The target was the C-terminal domain of a peptidase M15A, and the binder was a nanobody (VHH) of 114 residues. The site was a mostly helical face near the target's N-terminus, together with the neighboring loops. The structures and binding outcomes described here all came from a model, and none was measured.

Target sequence: MTPHFSLAELTTTDHREFDNTPPPEVLPNLMRMALLMEQVRSLLGQPIFVTSGYRSKQVNDAVGSKDTSQHRLGCAVDFKCARLTPDQIVKRIKASDFAFDQLIREFDSWTHISVPSSQGVAPRRQTLIIDRAGARPFV

Starting nanobody: QVQLQESGGGLVQAGGSLRLSCAASGSSLSGGAMGWYRQAPGKQREFVAISFLGWTKEAGSVKGRFTISRDNAKNTVYLQMNSLEPEDTAVYYCNVTDVLFNYWGQGTQVTVSA

Folding the sequences together gives this model.
Amino acid sequence: MTPHFSLAELTTTDHREFDNTPPPEVLPNLMRMALLMEQVRSLLGQPIFVTSGYRSKQVNDAVGSKDTSQHRLGCAVDFKCARLTPDQIVKRIKASDFAFDQLIREFDSWTHISVPSSQGVAPRRQTLIIDRAGARPFV
Amino acid sequence: QVQLQESGGGLVQAGGSLRLSCAASGSSLSGGAMGWYRQAPGKQREFVAISFLGWTKEAGSVKGRFTISRDNAKNTVYLQMNSLEPEDTAVYYCNVTDVLFNYWGQGTQVTVSA
Repeated sequence: MTPHFSLAELTTTDHREFDNTPPPEVLPNLMRMALLMEQVRSLLGQPIFVTSGYRSKQVNDAVGSKDTSQHRLGCAVDFKCARLTPDQIVKRIKASDFAFDQLIREFDSWTHISVPSSQGVAPRRQTLIIDRAGARPFV
Repeated sequence: QVQLQESGGGLVQAGGSLRLSCAASGSSLSGGAMGWYRQAPGKQREFVAISFLGWTKEAGSVKGRFTISRDNAKNTVYLQMNSLEPEDTAVYYCNVTDVLFNYWGQGTQVTVSA
């Protein structure tokens, strides 16, 4: 896909019992995510560990996510960095001018970043915290 | 808005070469990725090659035979296709992608005869 983000990486899953091969119409969205993630990697100054990208319906159901998840269309990436907490990651990306749709600190464990699923739609730059208490704005 | 114009397709015998060109207008090449995809009849569109900020990659199925290059001054990406095989027969599409937008060319037919 890009220098630091491969197709295999952006289709990674812990649910290897299911086929997670993206359909061709998803590939452009995964390229958009790879380009955003290159900006993120450059900003953070360290390697990014991708934990989830595109999710097939079966993979998405297995992780307990809704059918409307942006991962279903290749428009979202969950990731970690070895030397930054999700809180620190969200703070740094929020301070940038990057064109993300959602940026989420999830369960104090990983960071979710997305782009709009439809082309030409303005990115929301919405920042959230999601944990056991539900969703709330990231301050 | 980006406009894409492909050229250089055609009919060639196996073992031959072609050079595809795609000129982009209305976009900054420094901010986007330019690449090539192809679609054979009855098959899914597949990745061929990409150029992004001086970095390039070709798909494993064409590695060593196809080379992507880019001329930023002309807003143009090229695909040099050598040692062509009948399995390379497809419509070849130019693609320009950035974070918010994805543009496709109209496609150019490449036909490789045995």

Residues are numbered sequentially along each chain, with no antibody numbering scheme. In the starting model, the binder's CDR2 lay against the target's first three residues, while CDR3 crossed the helix carrying target M31, R32 and L35 and reached the loop around target Q119. Each round was built on the running best, initially this starting design.

Round 1 was A33->F + I50->F + T97->W + V99->F. Binder A33 (CDR1) had touched target L35, and I50 (CDR2) target M31. In CDR3, T97 had rested on target M31, R32 and L35, while V99 touched target L35 and L36 and made a backbone hydrogen bond to R32. The predicted effect on the binder's hold was a large loosening. No reliable pose emerged, possibly because four aromatic rings could not fit where smaller side chains already met the helix.

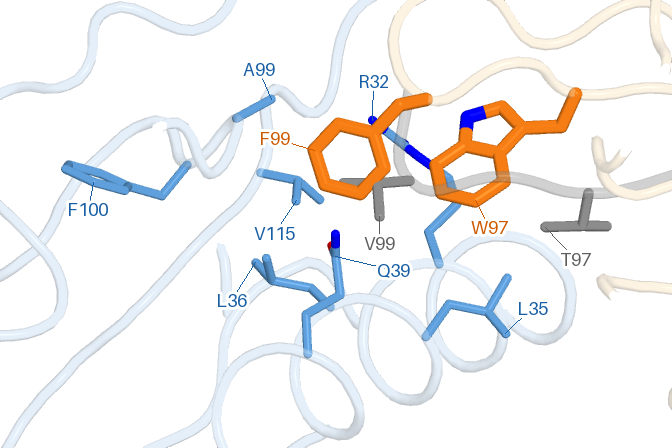
V99->F and T97->W near target R32, L35 and L36, with old side chains in gray, new ones in orange and target residues in blue. Only one of the repeated predictions is pictured each time, with dashes for its possible hydrogen bonds; a bond that most other predictions lack is treated as absent in the text.

Round 2 tried A33->L + I50->V + F52->I + F101->W. Besides the helix contacts of A33 and I50, this involved F52 (CDR2), which lay on target P3, L35 and E38, and F101 (CDR3), which met target G120. On introducing these, we saw plainly looser predicted binding. The model could not place the binder with confidence, so contacts offered no explanation, although both rounds had enlarged A33.

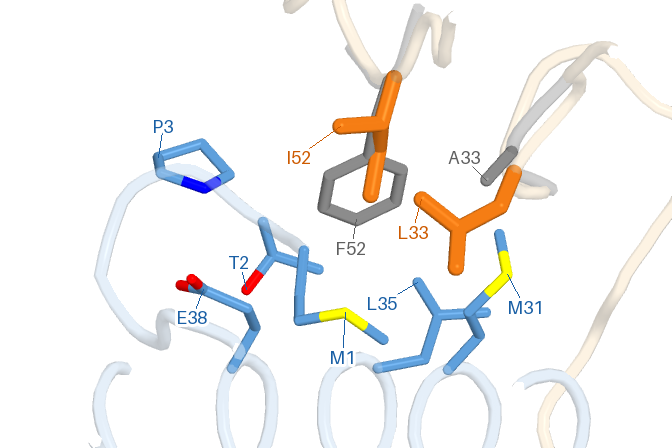
F52->I and A33->L beside target P3, M31, L35 and E38.

Round 3 altered CDR3 with D98->N + L100->A + F101->Y + N102->K. D98 had only grazed target R32 and L35, L100 had nestled against target A99 and P123, and F101 against target G120. N102 had touched target P28 and made a backbone hydrogen bond to Q119. With these in place, the binder was predicted to underperform the running best by a wide margin. There was no dependable pose. Trimming the leucine and putting a positive charge near target R32 were both plausible causes.

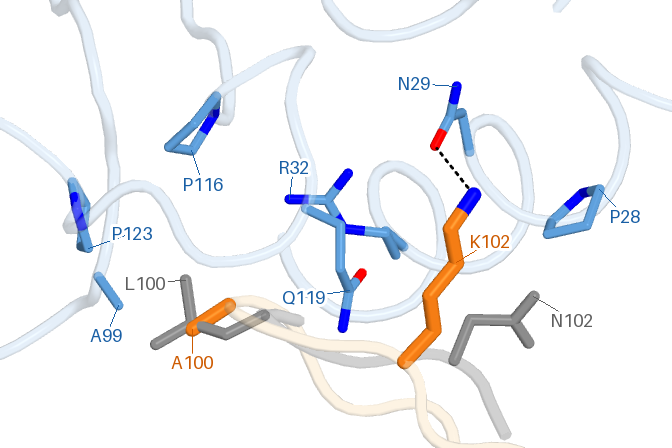
L100->A and N102->K with target P28, R32, A99, Q119 and P123.

Round 4 was the single replacement W55->H in CDR2, where the tryptophan had covered target M1, T2 and P3. Per the model, this probably impaired recognition of the target severely. The pose became uncertain, suggesting that the starting design relied on that broad ring at the target's N-terminus.

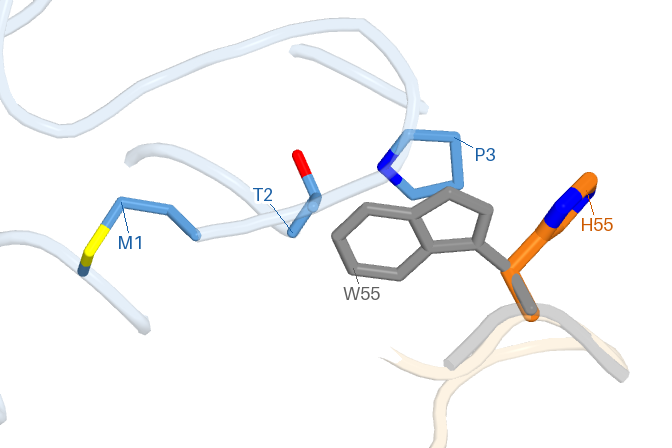
W55->H next to target M1, T2 and P3.

Round 5 tested N102->W, exchanging the asparagine that touched target P28 and bonded through its backbone to Q119. With this replacement, predicted binding was plainly improved, and the design became the running best. W102 kept the hydrogen bond and the P28 contact and added packing on target R32, S118 and Q119. A flat indole can lie along the carbon portions of arginine and glutamine, and bridging helix and loop this way probably outweighed two lost contacts, binder T97 with target L35 and binder F101 with target G120.

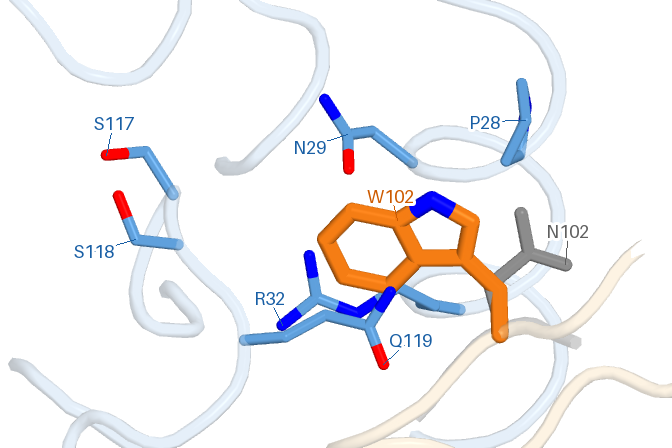
N102->W among target P28, R32, S118 and Q119.

Round 6 combined W55->Y + T97->V + D98->T + W102->N. W55 had covered the target's first three residues, T97 had touched target M31 and R32, D98 had skimmed the helix, and W102 had bridged helix and loop. Predicted affinity afterward stood clearly below that of the running best. V97 and T98 behaved like their predecessors, but Y55 lost target M1, and N102 lost its packing on target R32, S118 and Q119. The surface given up by the two tryptophans was the likely cost.

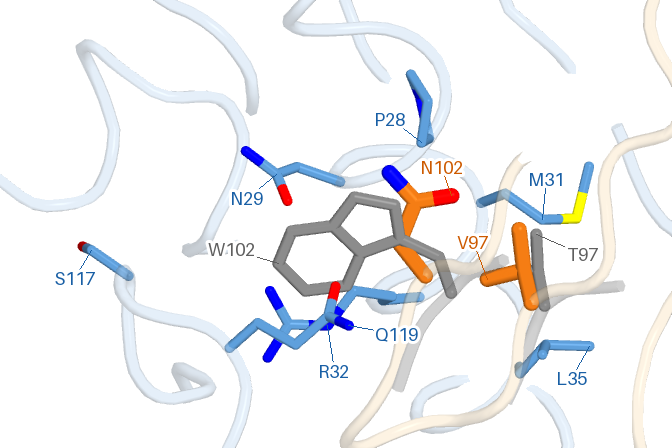
W102->N and T97->V near target P28, M31, R32 and Q119.

Round 7 was A33->L + D98->N + L100->I + W102->L. A33 had sat against target M31 and L35, D98 at the fringe of R32 and L35, L100 against A99 and P123, and W102 across P28, R32, S118 and Q119. The modelled hold on the target became far looser. With no trustworthy pose, the cause stayed open, though a larger residue at 33 had once more accompanied a drop.

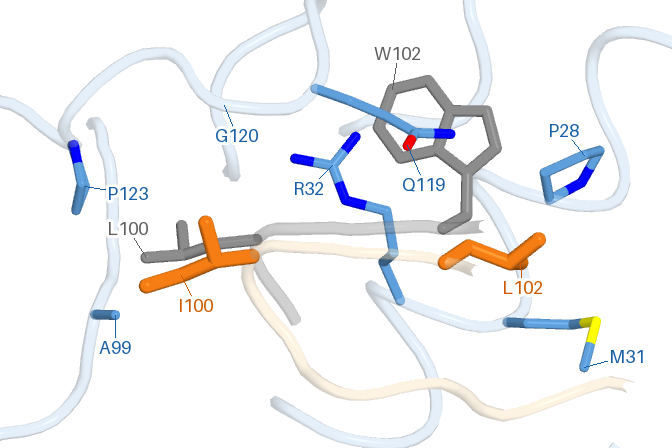
W102->L and L100->I with target P28, R32, A99, Q119 and P123.

Round 8 brought F52->Y + K57->E + D98->T + W102->N. F52 had touched target T2, P3 and L35, and K57 (CDR2) had no lasting contact. D98 was marginal, and W102 still spanned helix and loop. When these went in, predicted binding held about steady, so the running best stayed. Y52 added target E38, E57 hydrogen-bonded to the backbone of target M1, and binder T97 regained target L35. N102 covered less than tryptophan but bonded to the backbone of target P28. These additions may have offset the missing ring.

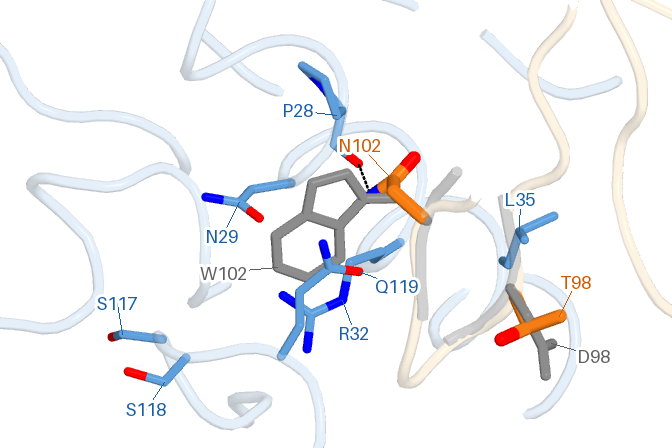
W102->N and D98->T near target P28, R32, L35 and Q119.

Round 9 returned to W55->H, now with W102 present, again replacing the ring over target M1, T2 and P3. With histidine there, the binder appeared in the model to fall plainly short of the running best. H55 touched only target P3, and binder F52 lost its own contact with that proline. The smaller, more polar ring apparently covered the N-terminus less well.

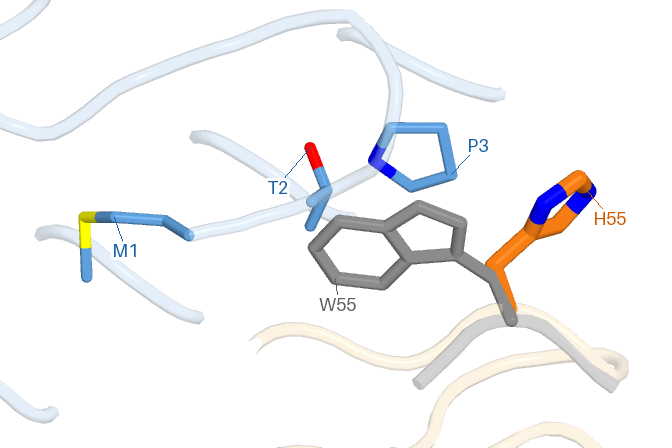
W55->H alongside target M1, T2 and P3.

Round 10 made W55->Y + V99->I + F101->Y + W102->A. W55 had lain on the target's N-terminus, V99 on target L35 and L36, and W102 on target P28, R32, S118 and Q119, which F101 only brushed. According to the model, the set probably damaged recognition badly. I99 preserved the valine's contacts and Y101 reached target G120, but Y55 lost target M1 and A102 retained only the backbone bond to Q119. As in round 6, shrinking both tryptophans was the likeliest explanation.

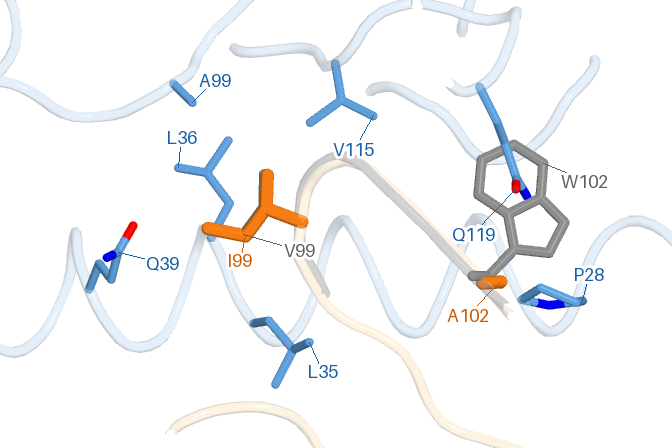
V99->I and W102->A with target P28, L35, L36 and Q119.

Round 11 was F52->N + V99->I + F101->V + Y103->F. F52 had packed against target T2, P3 and L35, V99 had held its place on the helix, and F101 and Y103 (CDR3) had scarcely reached target Q119. Predicted binding was left more or less untouched, and the set was not kept. N52 had only a faint contact with target L35, the other three positions behaved as before, and binder framework residue R45 gained target P24. The ring at 52 thus seemed dispensable in this combination.

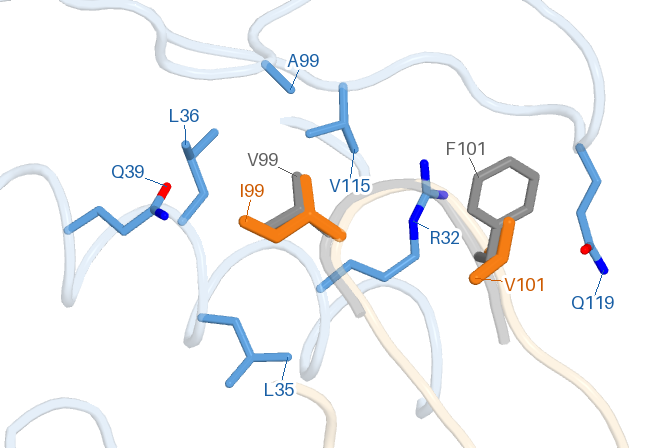
V99->I and F101->V near target R32, L35, L36 and Q119.

Round 12 introduced L53->R + T97->V + D98->T + V99->I. L53 (CDR2) had no consistent contact. T97 had touched target M31 and R32, D98 had grazed R32 and L35, and V99 had bonded to R32 while packing on L35 and L36. Computed affinity stood plainly above that of the running best, and all four were carried forward. The contact partners were unchanged, so they did not explain the gain. Slightly more hydrocarbon at 97 and 99 may have suited the oily helix face, but no replacement could be credited separately.

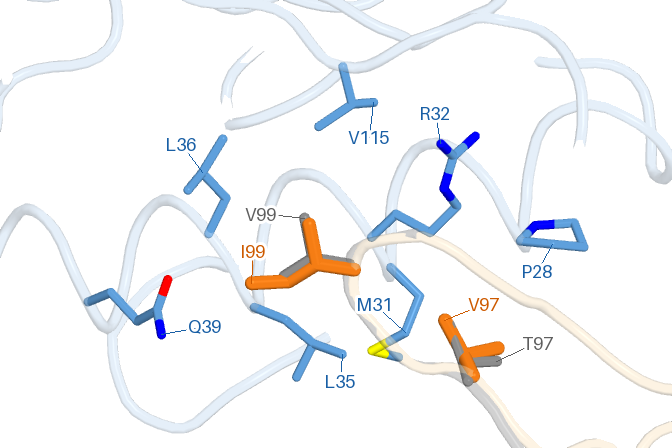
V99->I and T97->V against target M31, R32, L35 and L36.

Round 13 was G32->A + W55->H + K57->D + F101->N. Binder G32 (CDR1) and K57 had no steady partners, W55 covered target M1, T2 and P3, and F101 skirted target Q119 and G120. The predicted hold grew clearly tighter, making this the running best. A32 stayed clear of the target, H55 touched target T2 and P3, D57 just reached target M1, and N101 brushed target R32 and Q119. Histidine at 55 had twice hurt on its own, so either its companions compensated or the updated background tolerated it. An acid at 57 may have suited the target's N-terminus, but these light contacts did not settle the matter.

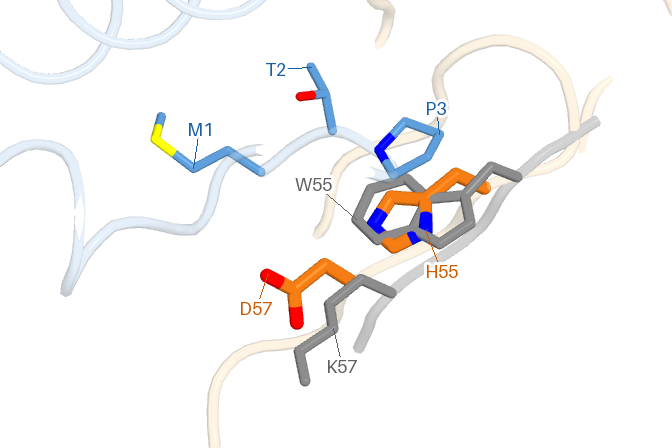
W55->H and K57->D beside target M1, T2 and P3.

Round 14 tried R53->K + V97->I + I99->E + L100->Q. R53 had no regular partner, V97 touched target M31 and R32, I99 bonded to R32 and covered L35 and L36, and L100 lay on target A99 and P123. Introducing these gave much looser predicted binding. I97 kept its partners, but E99 lost all steady contact, and Q100 moved to target G120 and V121, forming a backbone hydrogen bond with G120. The whole binder shifted, with its F47 meeting target M1 and M31 while its A33 left M31 and its Q44 left P24. Putting charged and polar groups on hydrophobic patches probably dislodged CDR3.

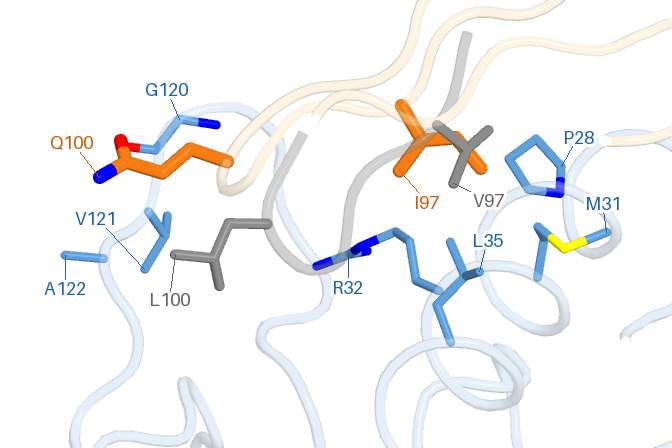
L100->Q and V97->I with target M31, R32, G120 and V121.

Round 15 tested D57->E, lengthening an aspartate that had only just reached target M1. With glutamate in place, the binder appeared to roughly match the running best in predicted binding, and D57 was retained. E57 hydrogen-bonded to the backbone of target M1, as in round 8. A bond at such an edge competes with water, which may be why it brought no clear benefit.

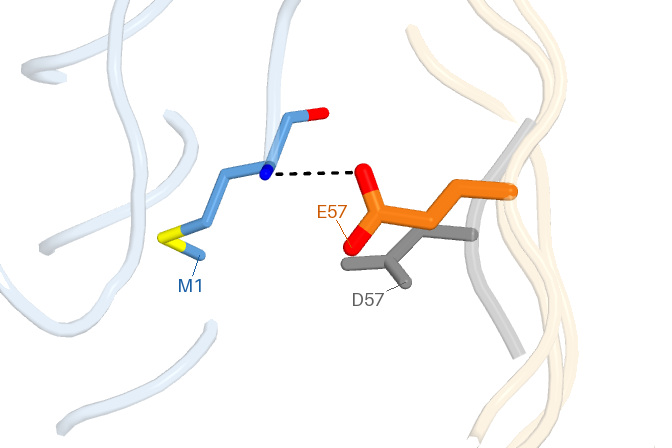
D57->E next to target M1.

Round 16 was G31->Y in CDR1, where the glycine had made only glancing contact with target L35. Per the model, this probably enhanced recognition by a clear margin, and it was kept. Y31 packed on target L35 and Q39 and hydrogen-bonded to the backbone of L35. The tyrosine presumably filled unused space beside the helix, supplying both a ring for packing and a hydroxyl for bonding.

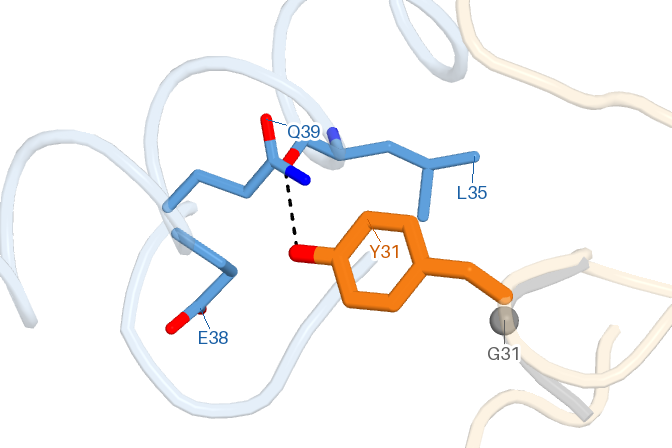
G31->Y near target L35, E38 and Q39.

That design was the overall best, with a confidently modelled interface and far better predicted binding than the start. It carried G31->Y + G32->A + L53->R + W55->H + K57->D + T97->V + D98->T + V99->I + F101->N + N102->W.

Final nanobody: QVQLQESGGGLVQAGGSLRLSCAASGSSLSYAAMGWYRQAPGKQREFVAISFRGHTDEAGSVKGRFTISRDNAKNTVYLQMNSLEPEDTAVYYCNVVTILNWYWGQGTQVTVSA

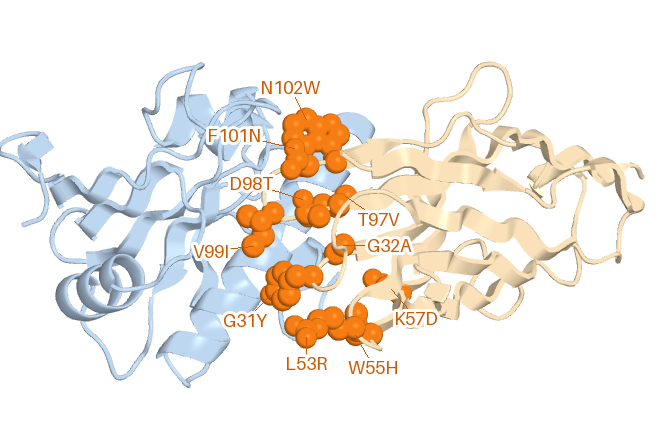
The whole final complex, with the target in pale blue, the binder in pale orange and the side chains that differ from the start as orange spheres.

For this target, the predictions favored compact hydrophobic side chains on the helix face: binder A33, I50 and V97 against target M31, and I99 against target L35 and L36 with its backbone bonded to R32. Binder L100 extended that surface to target A99, P116 and P123. Large aromatics were favored at the margins, where the only two individually demonstrated gains arose, W102 on target R32, S118 and Q119, and Y31 on target L35 and Q39. The binder's framework added Y37 on target L27, Q44 on P24 and W104 on P28.

At the target's N-terminus, the model preferred tryptophan to histidine at binder 55 in direct comparisons, although H55 worked in a combination that included D57. Either acid served at 57, and binder positions 52 and 101 accepted varied side chains. The predictions argued against crowding the helix with bulk, especially at binder 33, making 99 and 100 charged or polar, and shrinking 55 and 102 together, though each of those warnings rested on rounds with several replacements at once.